Mutating a minibinder against a bacterial CheX-like domain

The target was a bacterial protein containing a chemotaxis phosphatase CheX-like domain, and the binder was a 71-residue miniprotein.

Target sequence: MLNMDVKEIFDTSFCEVTKKLVKLELKKVCDEEGKEEDKEKADLLSKGYREAIETHGCINSVVICQFSDELFRYIIDTMNNGVTPSEEEAPLFLNEYINIACGHAISRMNNLAGQSSRLSIPSFYQEGEPLEDKWIIHSGRWLSYRTEIGRLHIFIKYSFQSEQEEVG

Starting binder: SEDVSNADIVAVRRKAREWEAERPGGYLALSYEEWLELIRRVLAGEDFEAVMREFARKHRDDPKAVELAER

Computed backbone of the complex, before any changes:
């Protein structure tokens, strides 16, 4: 029974972790769900602060989070006990945020599959910094959220070990 | 009942990431609750490396994960 809803697991995991770590509710933005917005969504990945992480194992995935400036600053400050981290340390806090959220999702998927997956080291991209070519992926699923602080967009592309590029 | 702060989570996870970076196979995918359990034990004075090995071993009970970890 490997009928798991990967998008829903990521959605639930990001919502739970964001609420627990930074006391913030993610409110899903419903703009024709399932409709892959071509250039507008791809353009989002060139803006703001982005974090990219891979998973490998029974679930192979790429997860790219895009944070508005306000949300980025709120998350890193909140994780640093209300104090703005130095410019050198700021990426470390966002790295831990994505590690915890993705780890939570992958742990659930590992349990459902009865097999293991691991996480890569996250890659951090600041405002104005282009993504590396390996993160430029033409198809995937999007989760978009509003919060009282700012916006979060999550791009997800995944496949199961035996089902290459099933969902894009 | 709040027994783990964000600062504690970040500090212990940084140590965990350094420990994991010395090992093949990438980073462990623990749930939020599993990380809290691990962190609580470390803060209570258990040996960090011993706790990390215990959690890593639990993930190695998966037959495929065990095979990869043994390399």
């Amino acid at each position: 029974m490997l009928n798991m809803d990967v998008k829903e697991i990521f959605d639930t995991s990001f919502c739970e972790v964001t609420k627990k770590l930074v006391k913030l509710e993610l409110k899903k933005v419903c703009d024709e769900e399932g409709k892959e917005e071509d250039k507008e969504k791809a353009d989002l990945l060139s803006k703001g602060y982005r974090e990219a992480i891979e998973t490998h194992g029974c679930i192979n995935s790429v997860v790219i989070c895009q944070f508005s400036d306000e949300l980025f600053r709120y998350i890193i400050d909140t994780m640093n006990n209300g104090v703005t981290p130095s410019e050198e340390e700021a990426p470390l806090f966002l790295n831990e945020y994505i590690n915890i959220a993705c780890g939570h999702a992958i742990s659930r998927m590992n349990n459902l599959a009865g097999q293991s997956s691991r996480l890569s080291i996250p890659s951090f991209y600041q405002e104005g910094e282009p993504l590396e070519d390996k993160w430029i992926i033409h198809s995937g699923r999007w989760l978009s959220y509003r919060t009282e602080i700012g916006r979060l967009h999550i791009f997800i592309k995944y496949s199961f070990q035996s089902e290459q590029e099933e969902v894009g | 009942s709040e027994d783990v702060s964000n600062a504690d989570i970040v500090a212990v996870r940084r140590k965990a990431r350094e420990w994991e970076a010395e090992r093949p196979g990438g980073y462990l995918a623990l749930s939020y609750e599993e990380w809290l359990e691990l962190i609580r034990r470390v803060l209570a004075g258990e040996d960090f490396e011993a706790v990390m090995r215990e959690f890593a071993r639990k993930h190695r009970d998966d037959p495929k994960a065990v095979e990869l970890a043994e390399r």

The site on the target combined a helical face (including K20, L21, F93, E96, I100, H104, I106 and S107) with a strand, S117 to L119, and the loop residues on either side. The starting binder met it with its first two helices and the loop between them. All structures and effects here came from computation, and none was measured in an experiment. Each variant was made from the best design up to that point, the parent, and compared with it. Mutations always refer to the binder.

1. Y32->T changed a residue in helix 2 whose ring lay against target K20, I100 and H104, and whose backbone hydrogen-bonded to H104. In the model, this mutation seemed to hurt binding badly. No reliable bound arrangement emerged, so there were no new contacts to inspect. Threonine is short, branched and a poor helix former, and it probably could not fill the space the ring had occupied.

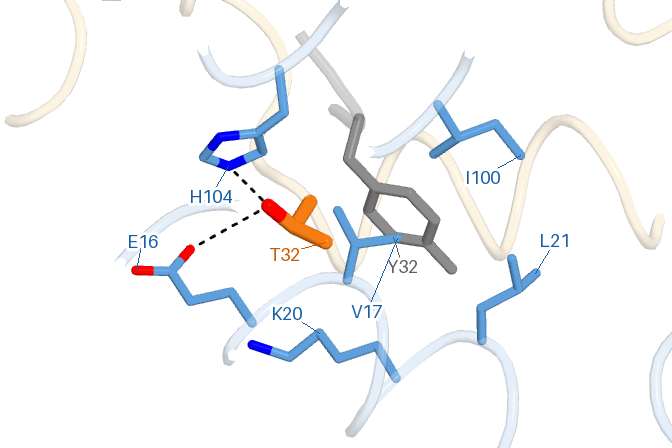
Y32->T near target K20, I100 and H104, with the old side chain in gray, the new one in orange and target residues in blue. In every panel, a dashed line is a polar contact in that particular model; a bond that most other predictions lack is treated as absent in the text.

2. Y27->L altered a loop residue that made a backbone-to-backbone hydrogen bond with target L119 and rested its side chain on L119 and I121. The variant was predicted to be a far worse binder than the parent, and it could not be placed on the target with confidence. Leucine keeps the backbone groups and is hydrophobic, so the loss suggested that the ring's shape or the hydroxyl mattered.

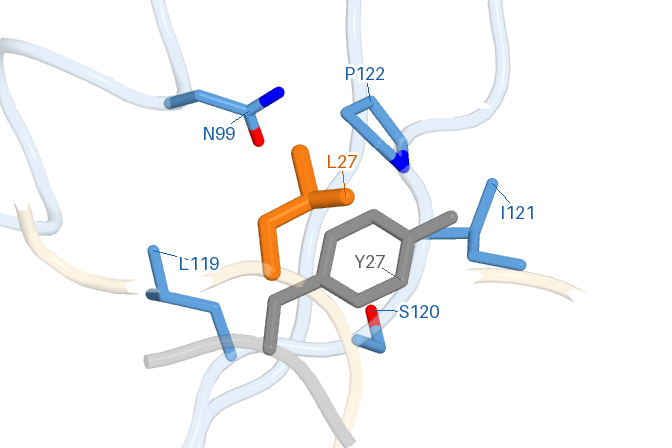
Y27->L beside target L119, S120 and I121.

3. E33->A removed a helix 2 carboxylate that formed a salt bridge with target K20. This lowered the predicted affinity sharply and left the binding mode uncertain. Alanine suits a helix well, which made the lost charge pair the likelier cause. That salt bridge may also have held K20 in place against the neighboring binder ring at position 32.

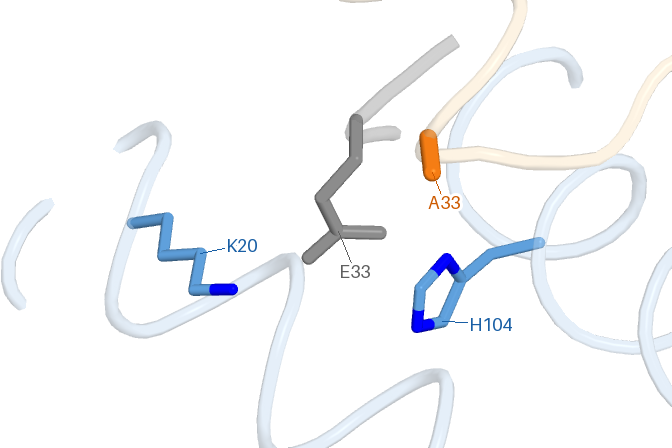
E33->A, overlaid on the parent's pose, with target K20 and H104.

4. S31->Y replaced the small loop residue just before helix 2, whose backbone hydrogen-bonded to target S107. According to the calculation, the variant probably bound much less strongly, and no trustworthy complex was found. A tyrosine may have been too bulky for such a close backbone approach. Serine also often caps the start of a helix, so the binder's own shape could have suffered.

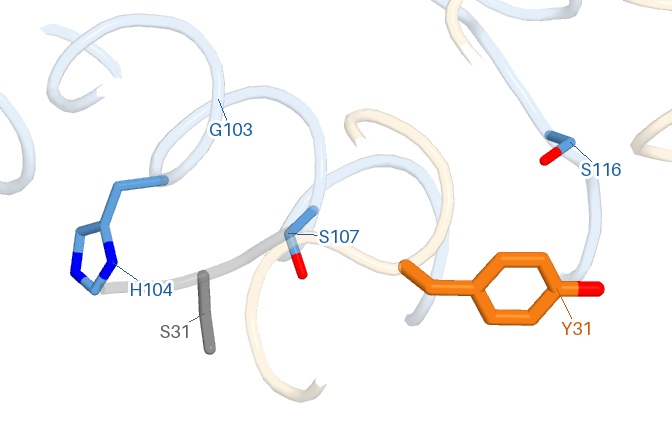
S31->Y, overlaid on the parent's pose, with target G103, H104, S107 and S116.

5. A65->P changed a helix 4 residue that only grazed target S116. Applied to the parent, it was computed to disfavor binding heavily, with no convincing docked structure. Such a faint contact hardly accounted for that. Proline lacks an amide hydrogen and restricts the backbone, so it may have distorted this end of the helix and the preceding loop.

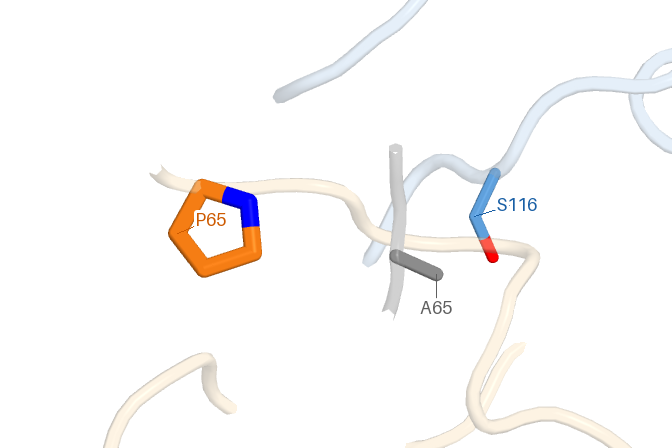
A65->P, overlaid on the parent's pose, with target S116.

6. G25->W put the largest side chain at a loop position that had only marginal contact with target R118. In the screen, it was predicted to weaken binding greatly, and the model settled on no clear complex. Glycine can adopt backbone angles that are costly for other residues, so tryptophan plausibly reshaped the loop leading to binder Y27.

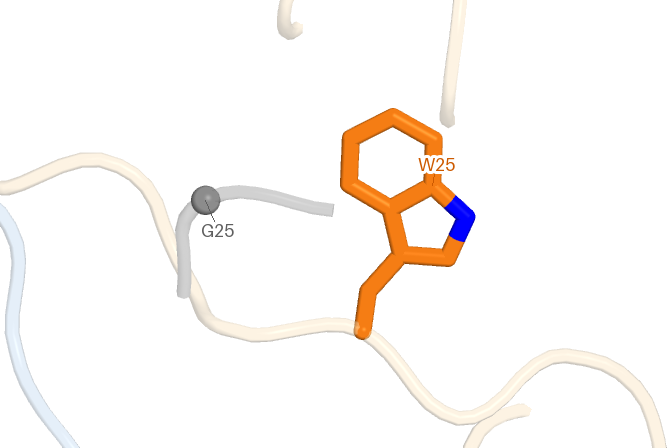
G25->W, overlaid on the parent's pose, with no target residue close enough to be drawn.

7. Y27->M returned to the loop tyrosine that paired with the backbone of target L119 and leaned on L119 and I121. It appeared to hurt modelled binding severely, again without a dependable pose. Methionine is more flexible than leucine but did not rescue the position, which strengthened the inference that hydrophobicity alone was not enough.

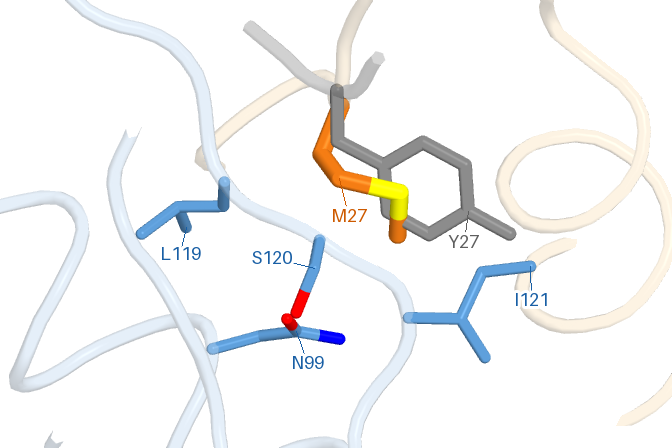
Y27->M with target N99, L119, S120 and I121.

8. A29->G deleted a methyl group in the loop that sat against target I106. The result was computed to be a much poorer binder than the parent, with its position on the target unresolved. Glycine gives up a small hydrophobic contact and also loosens the backbone. Either could have mattered in a loop that approached the target so closely.

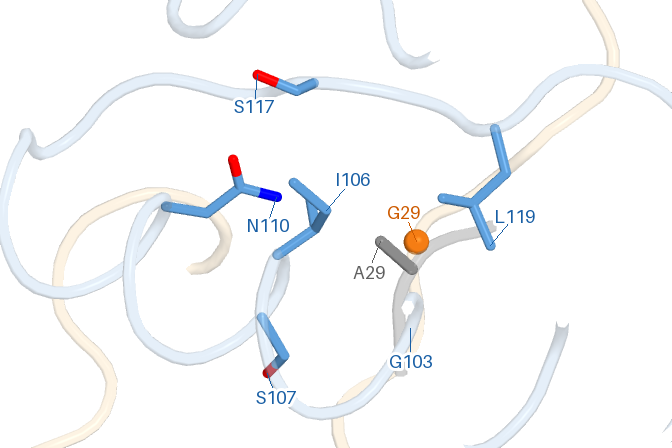
A29->G, overlaid on the parent's pose, with target I106, S107, L119 and their neighbors.

9. Y32->F removed only the hydroxyl from the helix 2 ring that contacted target K20, I100 and H104. This raised the predicted affinity, and the variant became the new parent. F32 kept those contacts and the backbone hydrogen bond to H104, and it also reached target V17 and L21. Elsewhere, binder R17 gained a hydrogen bond to target N99, binder G25 a backbone hydrogen bond to target R118, and binder A29 a contact with target L119. Binder Y27 and L28 lost their packing against target L119 and R118, respectively. Taken with the threonine result, this suggested a largely nonpolar pocket that suited a large ring better without a polar tip.

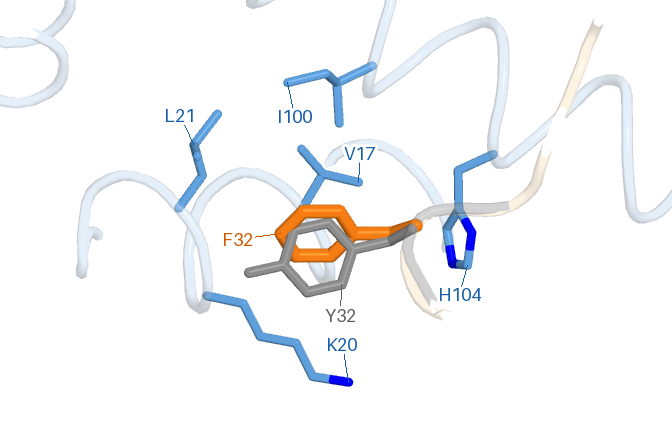
Y32->F among target V17, K20, L21, I100 and H104.

10. D61->N neutralized a residue in the loop before helix 4. The aspartate touched target Q115 and S116 and hydrogen-bonded to both the backbone and side chain of S116. The variant was expected to bind about as strongly as the parent and was not kept. N61 retained the Q115 contact and a hydrogen bond to S116, while its bond to the target backbone moved to G114. A similarly sized polar group apparently served, charged or not.

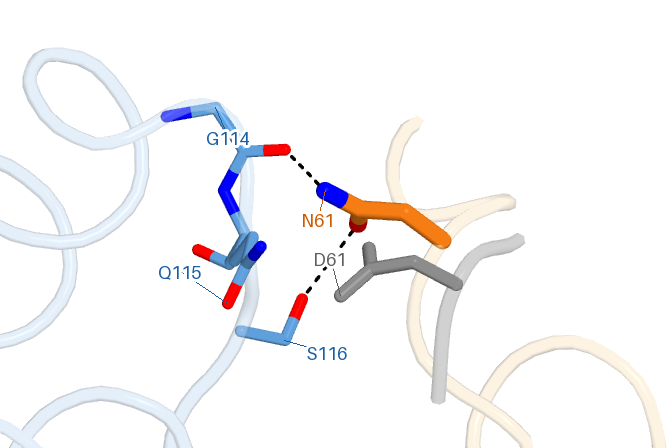
D61->N with target G114, Q115 and S116.

11. Y27->N put a small polar side chain where tyrosine, in the current parent, contacted target I121 and made the backbone bond to target L119. The prediction was that it strongly disfavored binding, and no credible bound structure resulted. Neither a polar amide nor the aliphatic side chains had replaced tyrosine, consistent with a need for a broad ring. Whether its hydroxyl counted was left open.

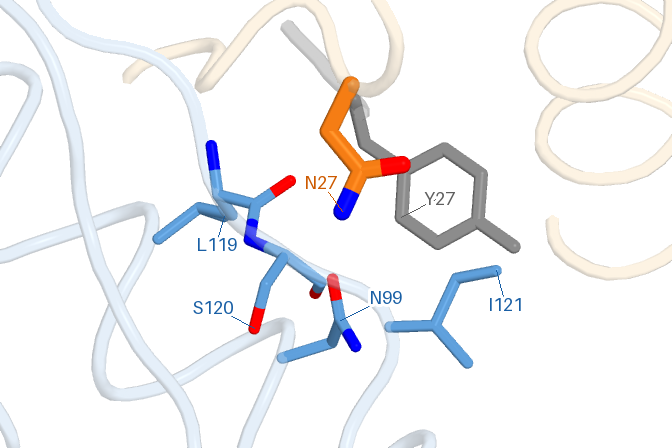
Y27->N, overlaid on the parent's pose, with target N99, L119, S120 and I121.

12. L30->F enlarged a loop residue that just brushed target G103, H104 and S107. It was predicted to strengthen binding and was carried forward alongside F32. F30 brushed the same residues just as lightly, and the contact between binder A29 and target L119 disappeared, so the contacts did not explain the gain. One possibility was that the ring steadied the loop within the binder.

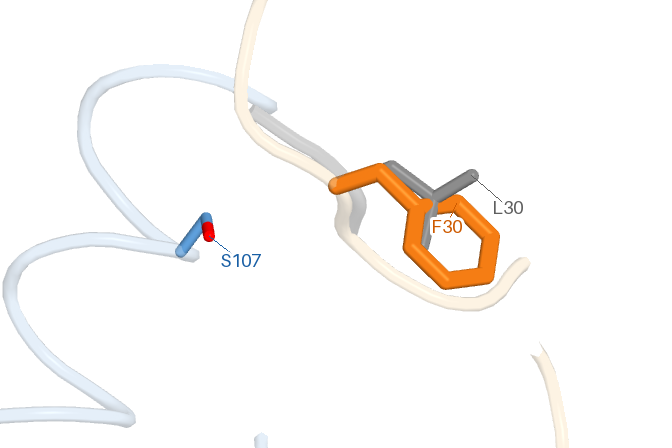
L30->F near target S107.

13. K64->E reversed the charge of a helix 4 residue lying against target R118. In the model it seemed to hurt binding, so the parent stayed. E64 still touched R118 and now formed a salt bridge with it, but binder D61 lost its packing against target S116, and binder D62 its packing against R118. Another acid near D61 and D62 may have unsettled that loop through repulsion, outweighing the new charge pair.

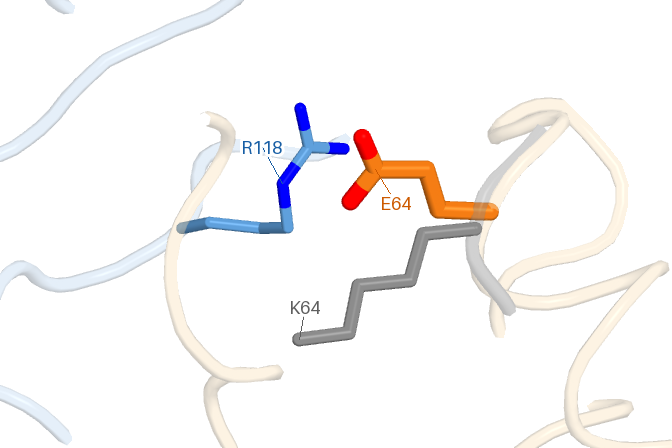
K64->E with target R118.

14. I39->A shortened a helix 2 residue with no persistent target contact. The variant was a worse predicted binder than the parent and was dropped. A39 did not engage the target either, although binder R13 picked up target N99 and binder D62 lost its packing against target R118. The effect was presumably indirect, perhaps through looser packing between the binder's helices.

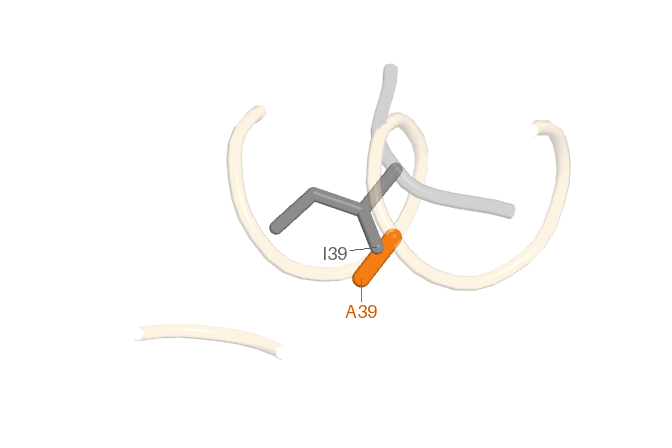
I39->A, with no target residue close enough to be drawn.

15. W35->Q changed another helix 2 residue that made no lasting contact with the target. It cut the computed affinity drastically, and the complex could no longer be modelled reliably. Tryptophan often anchors a small protein's core, and a polar glutamine could have undermined the support for the binding loop and helix 2.

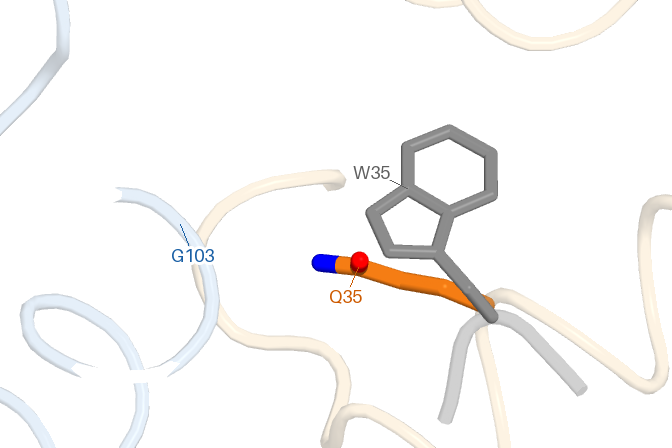
W35->Q near target G103.

16. F30->Y added a hydroxyl to the loop ring that skimmed target G103, H104 and S107. By the calculation, the variant probably bound as strongly as the parent, and F30 was retained. Y30 made the same faint contacts, and either ring apparently suited the position. Binder D62 again lost its packing against target R118, this time without a penalty, so that loss alone was unlikely to explain the K64->E and I39->A results.

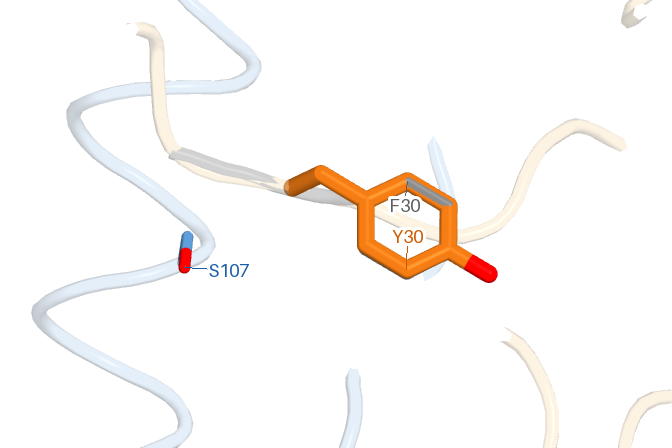
F30->Y near target S107.

17. G26->D placed an acid at a loop position that lightly touched target R118 and L119. It was computed to disfavor binding by a wide margin, leaving no well-defined pose. A nearby arginine might have welcomed the charge, but the loop probably needed glycine's flexibility or small size right before the backbone bond made by binder Y27.

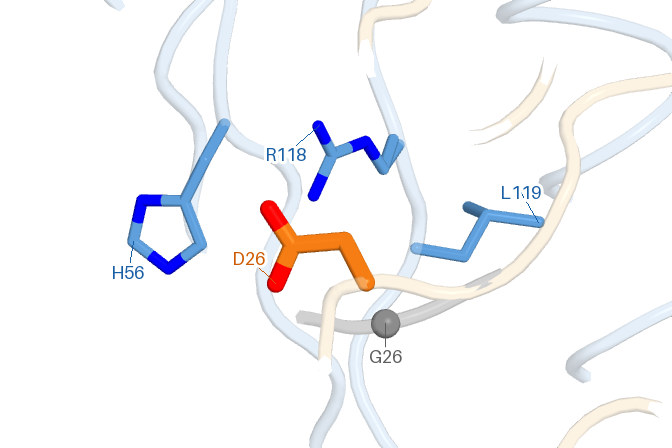
G26->D, overlaid on the parent's pose, with target H56, R118 and L119.

18. R13->H replaced a helix 1 arginine that lay against target E96 and I100 and formed a salt bridge with E96. It was predicted to leave binding essentially unchanged and was not adopted. H13 hydrogen-bonded to E96 and contacted target N99 and I100. Binder I9, V10 and R14 gained contacts with target L21, M79 and L92, respectively, while binder D61 lost its packing against target S116. The hydrogen bond and extra helix 1 packing may have compensated for the salt bridge.

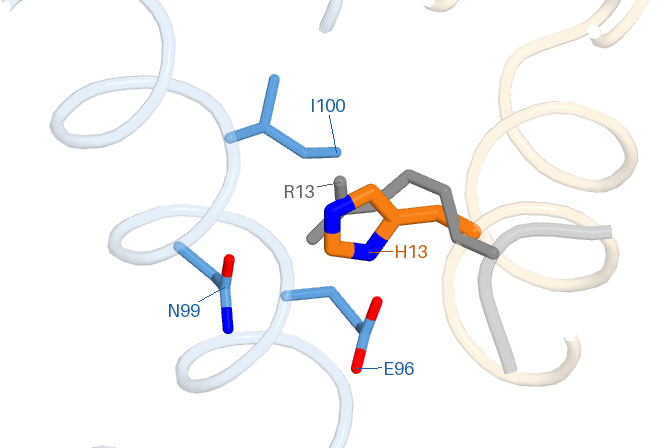
R13->H with target E96, N99 and I100.

The best design overall carried Y32->F and L30->F. It had a confidently modelled interface and was predicted to bind far better than the starting binder.

Final binder: SEDVSNADIVAVRRKAREWEAERPGGYLAFSFEEWLELIRRVLAGEDFEAVMREFARKHRDDPKAVELAER

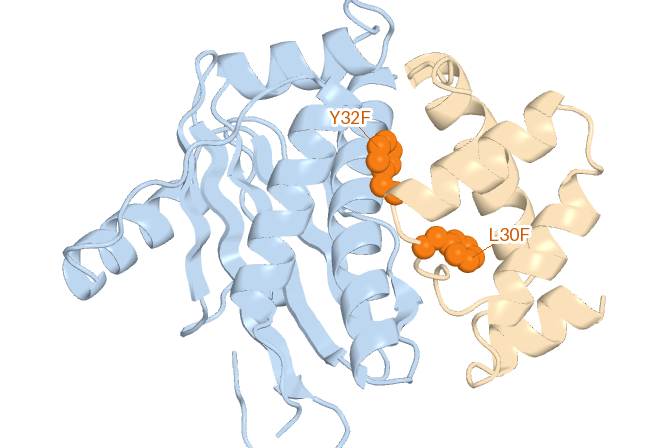
The final complex, with the target in pale blue, the binder in pale orange and the side chains that differ from the start as orange spheres.

For this target, the predictions favored a nonpolar ring at binder position 32 against target K20, I100 and H104, with an acid at binder 33 to pair with K20. The added V17 and L21 contacts did not persist in the final model. They also favored tyrosine at binder 27, bonded to the backbone of target L119 and resting on I121. Around it, the loop did best with glycines at 25 and 26, alanine at 29 against target I106, an aromatic ring at 30, and serine at 31 beside target S107.

There was more latitude at binder 13, where arginine or histidine could engage target E96, and at binder 61, where aspartate or asparagine could hydrogen-bond to target S116. Binder N6 and V10 contacted target M79 and F93, respectively, but were never varied. The predictions argued against bulk at binder 25 or 31, proline at 65, and acids at 26 or 64 despite the nearby target R118. They also discouraged shrinking binder W35 or I39, which seemed to support the interface without being part of it.